# Reading a minibinder's interface with a Streptomyces DUF4430 protein

The target, a DUF4430 domain-containing protein from Streptomyces: MSGKTNYHIPSWWNGTSYKDGPGGTMKVKVEKSGKIAVEVSGSVEASTNAIIAKAKATFGLKVTAEVGITVGHEYSRDIPEKKYGHLQYGTWGYKVNWTKYATSGDGCGKVKRGSGTAKLPTKEVGWRFWTTNT

The starting minibinder, 94 residues long: DNHDKEYLHPKFYSPSESELRAMIIETKENIKFLKKTIRKTKRELRRAIKNGDSKKKIQRLQNQLAAQKKELKRDRGNLKDYKIQLREAIRASQ

The predicted pose of the binder on its target:
Amino acid sequence: MSGKTNYHIPSWWNGTSYKDGPGGTMKVKVEKSGKIAVEVSGSVEASTNAIIAKAKATFGLKVTAEVGITVGHEYSRDIPEKKYGHLQYGTWGYKVNWTKYATSGDGCGKVKRGSGTAKLPTKEVGWRFWTTNT
Amino acid sequence: DNHDKEYLHPKFYSPSESELRAMIIETKENIKFLKKTIRKTKRELRRAIKNGDSKKKIQRLQNQLAAQKKELKRDRGNLKDYKIQLREAIRASQ
């Protein structure tokens, strides 16, 4: 089953994105509470509830419409020598593509109405770490 | 409401071959360095206990270690999945 990898959905609004280095140790914490909600985008409108329901039914995902983030969640990471470290808080959710169809009036075929993506949160929250050369 | 029979068909997002290669490299490097970070945190925790440091500091280090171990488990799972996806992307391009 390809593509069933968790996708880290950041909490952009609460300043939980940090960069430090090169080398050394980063120490970070979540300093402001908030929520991460489903994000839907596409060429046509699509119900968040419908996308969530279909994702649960089709893939068995434990996704939710939103997840709360509270303050505190401290974390420390060493940064590789000559690299810059990045830490970002968020939810380990899923990113899905969706296509919206309508059945033809005679019921014999289907018509593509449009498509898009959705970022679906889960209750699993935490830091994502990565490095860059600059 | 004309009773349209509209429906949604979800599909997991599929990164490109080049994105997957970069993600695999990044994940491997993170796993390597995270193992070193975990060893360091274990040493700090042992030292804090031996030195009789505060209960709050010891709890903080324990929480930090648990989070690091959870991150490692996730990275290992993600690496396995990325490799599977890369093989599929390569086959689809042939």
């Amino acid at each position: 089953m390809s593509g069933k990898t968790n996708y880290h959905i950041p909490s952009w609004w609460n300043g939980t994105s940090y960069k430090d280095g090169p080398g050394g140790t980063m120490k970070v914490k979540v300093e402001k509470s908030g929520k991460i909600a489903v994000e839907v985008s596409g060429s046509v409108e699509a119900s968040t509830n419908a996308i969530i329901a279909k994702a649960k039914a089709t893939f068995g995902l434990k996704v939710t419409a939103e997840v709360g983030i509270t303050v505190g969640h401290e974390y420390s990471r060493d940064i590789p020598e000559k690299k810059y470290g990045h830490l970002q808080y968020g939810t380990w959710g899923y990113k899905v593509n969706w296509t919206k169809y309508a059945t033809s009036g005679d019921g014999c075929g289907k018509v593509k109405r449009g498509s898009g993506t959705a970022k679906l949160p889960t209750k699993e929250v935490g830091w994502r770490f990565w490095t860059t050369n600059t | 409401d004309n009773h349209d029979k509209e429906y949604l068909h979800p599909k997991f997002y599929s990164p490109s071959e080049s994105e997957l290669r970069a993600m695999i490299i990044e994940t491997k490097e993170n796993i390597k360095f995270l193992k070193k970070t975990i060893r360091k945190t274990k040493r700090e925790l042992r030292r804090a206990i031996k030195n009789g440091d505060s209960k709050k500091k010891i709890q903080r280090l324990q929480n930090q270690l648990a989070a690091q171990k959870k991150e490692l488990k996730r990275d290992r799972g993600n690496l396995k999945d990325y490799k599977i996806q890369l093989r599929e992307a390569i086959r689809a391009s042939q």

The binder's strand pairs with the target strand running from Lys95 to Thr103, beside a target helix bearing Ala50, Ile51 and Phe59. The binder's two helices reach target Tyr75, Arg77, Trp92, Glu124 and the target's N-terminus. Every structure here is computed, and every outcome is inferred from those structures rather than measured.

## Round 1: Pro10Ile

What happens when isoleucine replaces the proline in the binder's strand?

Prediction: The modelled interaction gets much stronger, and this becomes the running best. Proline touches target Lys54, Thr58 and Phe59; isoleucine keeps Lys54 and reaches Ile51, Ala55, Val96 and Trp98. Its branched side chain suits a strand and probably fills the hydrophobic space between the target's helix and sheet.

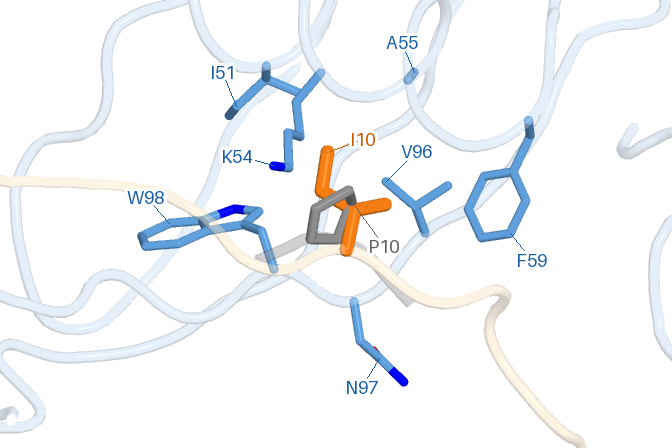
Pro10Ile near target Ile51, Val96 and Trp98, with the old side chain gray, the new one orange and target residues blue. Each close-up shows one of several predicted models, with close polar atoms joined by dashes; some don't hold up in repeat predictions, and the text doesn't count them.

## Round 2: Leu34Glu

How does glutamate fare in the binder's first helix, opposite target Arg77?

Prediction: It scores below the running best and is dropped. Leucine rests against Arg77, whereas glutamate only grazes it and forms no salt bridge. Lost packing is the likely cost.

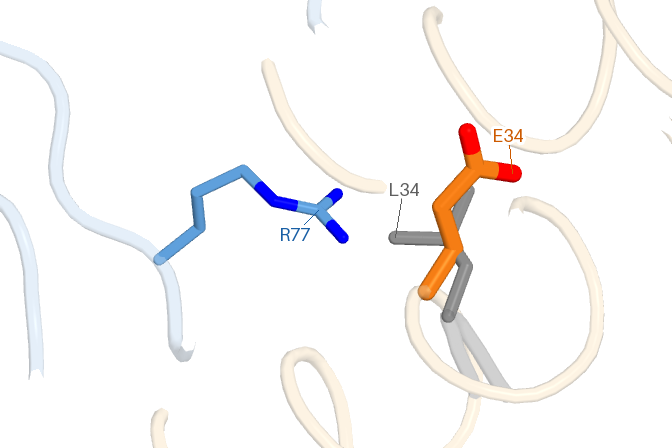
Leu34Glu beside target Arg77.

## Round 3: Asp4Trp/Lys40Thr

What follows from removing charges in the binder's opening loop and first helix?

Prediction: The modelled interaction holds steady, and neither change is kept. Tryptophan trades a salt bridge with target Arg113 for packing against Ser104, Gly109 and Val111, while threonine gives up the bridge to target Asp78. Gains and losses may cancel.

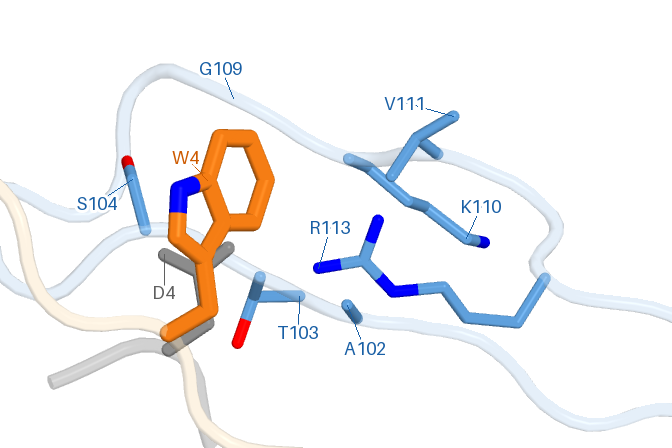
Asp4Trp near target Ser104, Val111 and Arg113.

## Round 4: Asp1Thr

Does threonine at the binder's first position make a difference?

Prediction: It scores about level with the running best, which stays. Neither side chain makes lasting contact with the target.

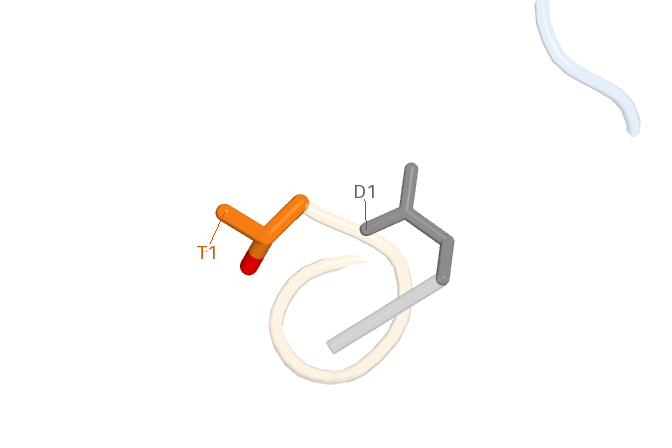
Asp1Thr, with the old binder overlaid on the new pose and no target residue near enough to draw.

## Round 5: Leu8Ile

What if a leucine in the binder's strand becomes its isomer?

Prediction: The modelled interaction is essentially unchanged, so leucine remains. Both touch target Lys100, but isoleucine exchanges Ala50 and Ile51 for Trp98, apparently an even hydrophobic trade.

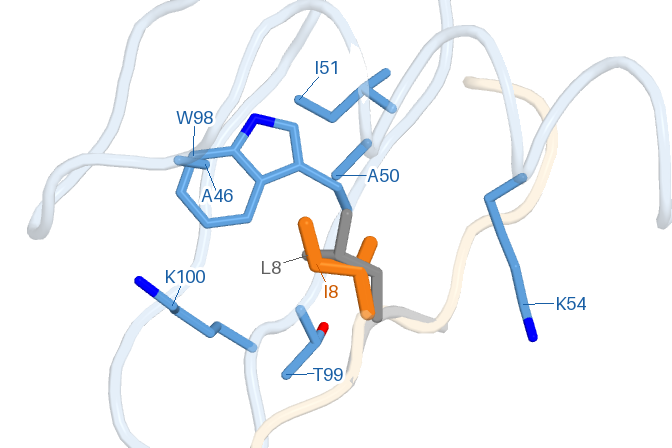
Leu8Ile among target Ala50, Ile51, Trp98 and Lys100.

## Round 6: Lys5Tyr/Tyr7Glu

How does the binder's strand respond to losing a base and gaining an acid?

Prediction: The pair roughly ties with the running best and is set aside. Glutamate replaces tyrosine's packing against target Tyr101 and Lys110 with a salt bridge to Lys110. Backbone hydrogen bonds to target Tyr101 and Thr103 persist, which may explain the tolerance.

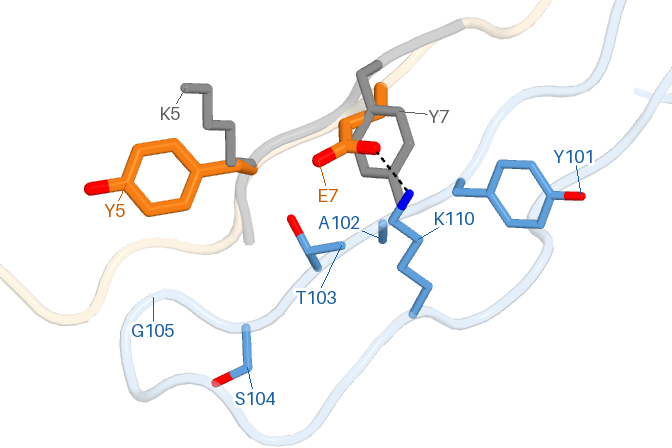
Lys5Tyr/Tyr7Glu alongside target Tyr101, Thr103 and Lys110.

## Round 7: Arg74His/Gly77Ile

What do histidine and isoleucine do in the binder's second helix?

Prediction: Together they score above the running best and are carried forward. Histidine keeps arginine's hydrogen bond to target Asn6 and contact with Trp92, but packs against Glu124 in place of a salt bridge. Isoleucine only brushes target Asn6, though it may steady the helix more than flexible glycine does. Neither change can be credited alone.

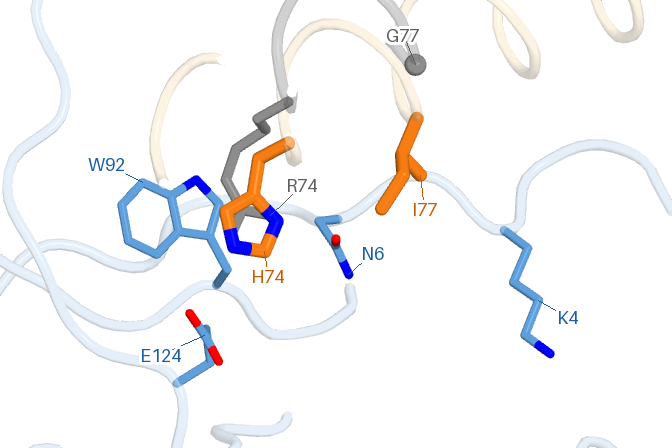
Arg74His/Gly77Ile near target Asn6, Trp92 and Glu124.

## Round 8: Leu34Tyr

What comes of an aromatic ring at binder position 34?

Prediction: The modelled interaction gets much weaker, and leucine stays. By now leucine only skims target Arg77, while tyrosine lies against Arg77 and Phe129 and hydrogen-bonds to the latter's backbone. These added contacts do not explain the drop, although binder Phe12, Gln64 and Lys70 each lose some packing.

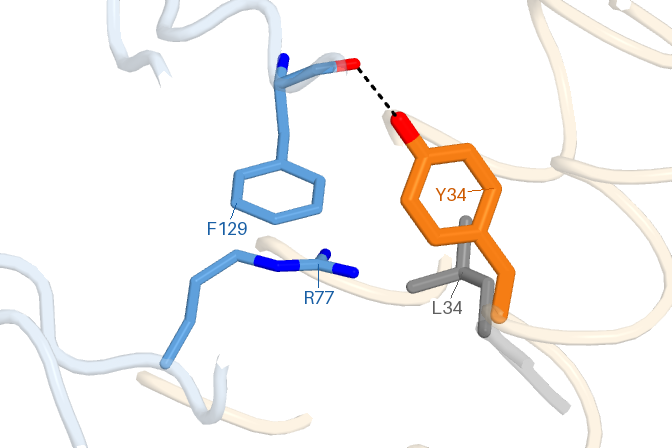
Leu34Tyr with target Arg77 and Phe129.

## Round 9: His9Phe

Does it matter which ring sits at position 9 of the binder's strand?

Prediction: Phenylalanine scores about the same and is not adopted. Either residue leans on target Tyr101 and pairs with Thr99 through the backbone, so histidine's polarity seems dispensable.

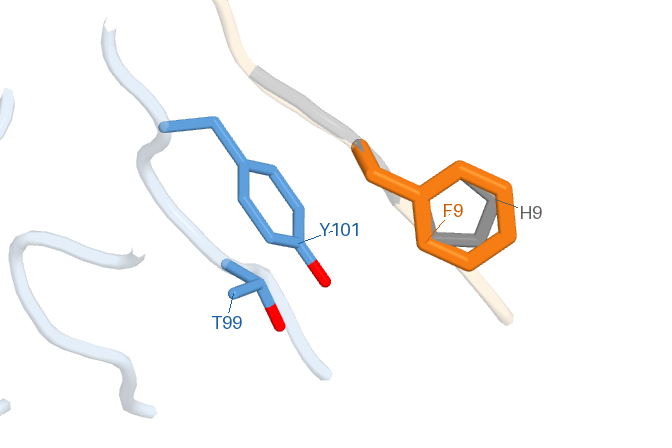
His9Phe beside target Thr99 and Tyr101.

## Round 10: Gln64Arg/Lys70Glu

What if the binder's second helix gains one charge and has another reversed?

Prediction: This variant scores below the running best and is discarded. Arginine loses glutamine's contact with target Tyr75 and hydrogen bond to the Ser76 backbone. Binder Lys70 lies against target Trp92 and Glu124 and bonds to the Val125 backbone; glutamate instead puts a negative charge near Glu124. Repulsion plausibly contributes, but either change could be responsible.

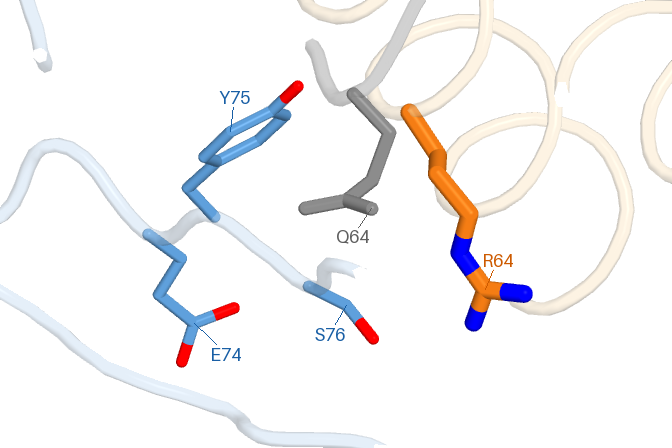
Gln64Arg near target Glu74, Tyr75 and Ser76.

## Round 11: Leu8Tyr/Asp81Thr

How do tyrosine in the binder's strand and threonine in its second helix fare together?

Prediction: The modelled interaction hardly moves, and the running best stands. Tyrosine keeps leucine's contacts and adds target Ala46, Ser47 and Trp98, suggesting room for a ring. Threonine retains aspartate's hydrogen bond to the target backbone at Lys4 but loses those at Gly3 and Thr5.

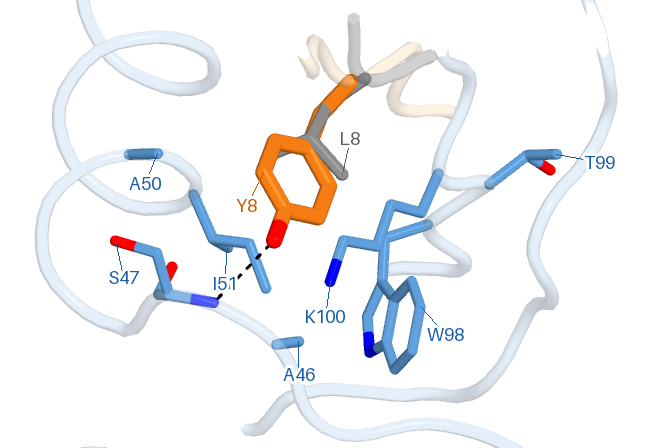
Leu8Tyr among target Ala46, Ser47, Ile51 and Trp98.

## Round 12: Phe12Leu/Lys70Leu

What happens with leucine in both the binder's strand and its second helix?

Prediction: The modelled interaction gets weaker, so neither is kept. At position 12, the smaller side chain still meets target Phe59 but no longer reaches Leu61, Tyr94 or Val96. At 70, leucine preserves the packing but cannot hydrogen-bond to target Val125. Either loss could matter.

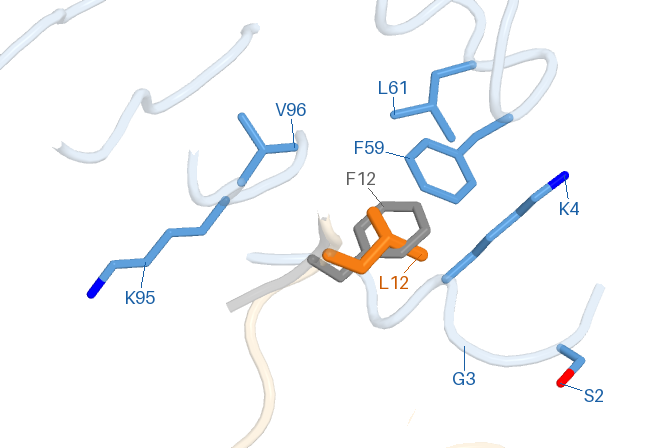
Phe12Leu near target Phe59, Leu61 and Val96.

## Round 13: Glu6Met/Tyr82His

What about methionine in the binder's strand, with histidine late in its second helix?

Prediction: The result is close to a tie, leaving the running best in place. Methionine packs against target Lys100 and Arg113, perhaps making up for glutamate's salt bridges to them. Histidine gives up tyrosine's contact with target Thr5.

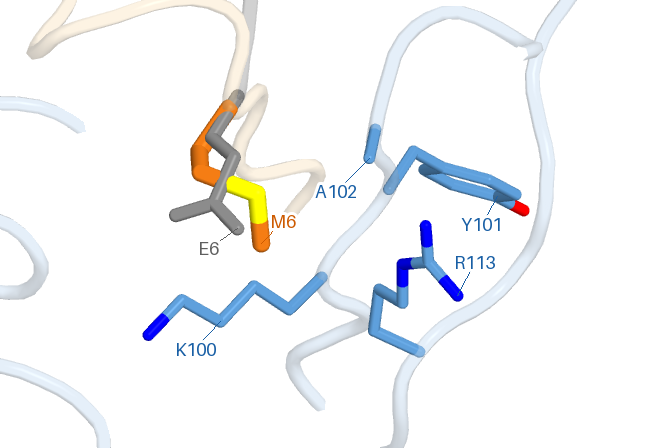
Glu6Met beside target Lys100 and Arg113.

## Round 14: Gln64Arg/Asp81Lys

How does extra positive charge on the binder's second helix play out?

Prediction: The pair scores below the running best and is left behind. Arginine again loses the hydrogen bond to target Ser76, and lysine loses aspartate's bonds to the target backbone from Gly3 to Thr5. Unlike aspartate, a lysine side chain cannot accept hydrogen bonds, which may be part of the cost.

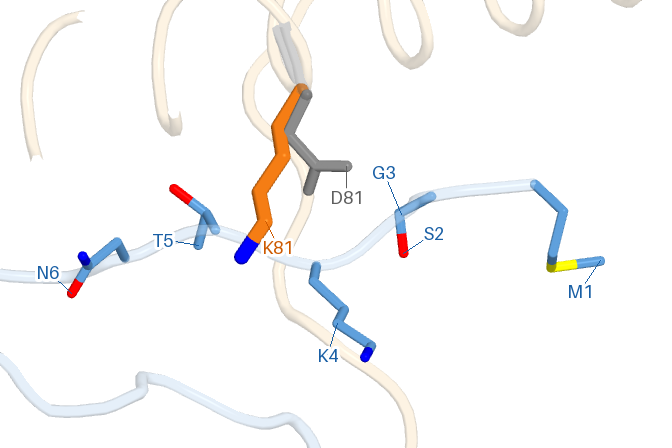
Asp81Lys near target Gly3, Lys4 and Thr5.

## Round 15: Phe33Thr/Gln64Ile

What if the binder's first helix gains a polar residue and its second a hydrophobic one?

Prediction: The modelled interaction gets stronger, and both changes join the running best. Phenylalanine has no stable target contact at this stage, whereas threonine hydrogen-bonds to target Arg77. Isoleucine trades glutamine's contacts with target Tyr75 and Ser76 for Glu74. Binder Glu26 also gains a salt bridge to target Arg128, so the benefit may come from how the helices settle together.

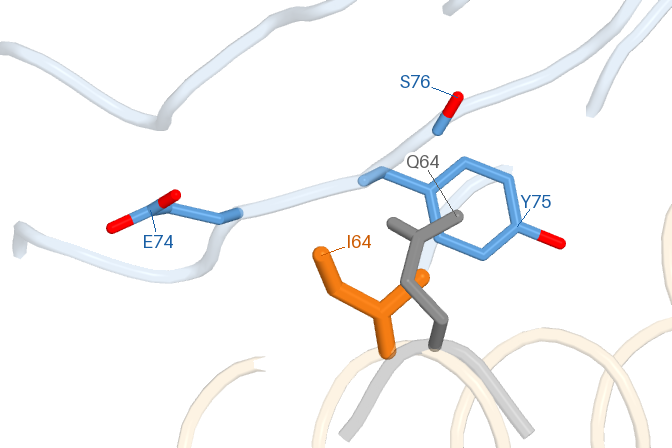
Gln64Ile beside target Glu74, Tyr75 and Ser76.

## Round 16: Leu8Ser

What does a small polar side chain do at binder position 8?

Prediction: Serine scores far below the running best and is rejected. Leucine's packing against target Ala50, Ile51 and Lys100 disappears, and the strand slips in register: binder His9 now pairs with target Tyr101, and binder Lys11 with target Thr99. Since isoleucine and tyrosine are tolerated, hydrophobic bulk here probably holds the strand in place.

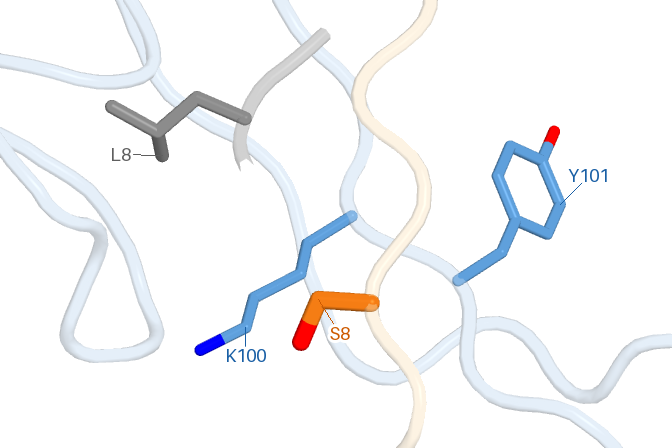
Leu8Ser near target Lys100 and Tyr101, with the old binder overlaid on the new pose.

## The overall best: Pro10Ile/Phe33Thr/Gln64Ile/Arg74His/Gly77Ile

The design from round 15 scores far above the start: DNHDKEYLHIKFYSPSESELRAMIIETKENIKTLKKTIRKTKRELRRAIKNGDSKKKIQRLQNILAAQKKELKHDRINLKDYKIQLREAIRASQ

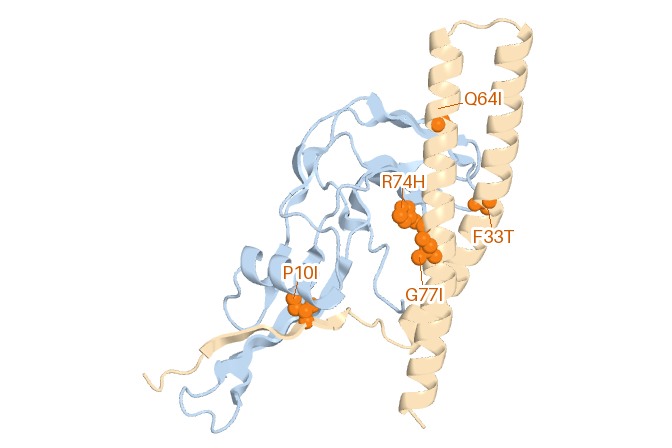
The final complex, with the target pale blue, the binder pale orange and side chains that differ from the start as orange spheres.

## What this target wants

The predictions favor a binder strand paired with target Lys95 to Thr103 and anchored by hydrophobic side chains: a sizeable one at position 8, isoleucine at 10 and probably phenylalanine at 12. Binder positions 5, 7 and 9 bond through the backbone and tolerate the replacements tried.

On the binder's helices, they favor leucine at 34 and threonine at 33 beside target Arg77, isoleucine at 64, and histidine at 74 with isoleucine at 77. Binder Lys70 and Asp81 supply hydrogen bonds to the target backbone. Apart from position 34, these helix preferences rest on paired changes and are less certain.

The predictions argue against serine at binder position 8, proline at 10, and glutamate or tyrosine at 34. More tentatively, they disfavor leucine at 12, arginine at 64, glutamate or leucine at 70, and lysine at 81.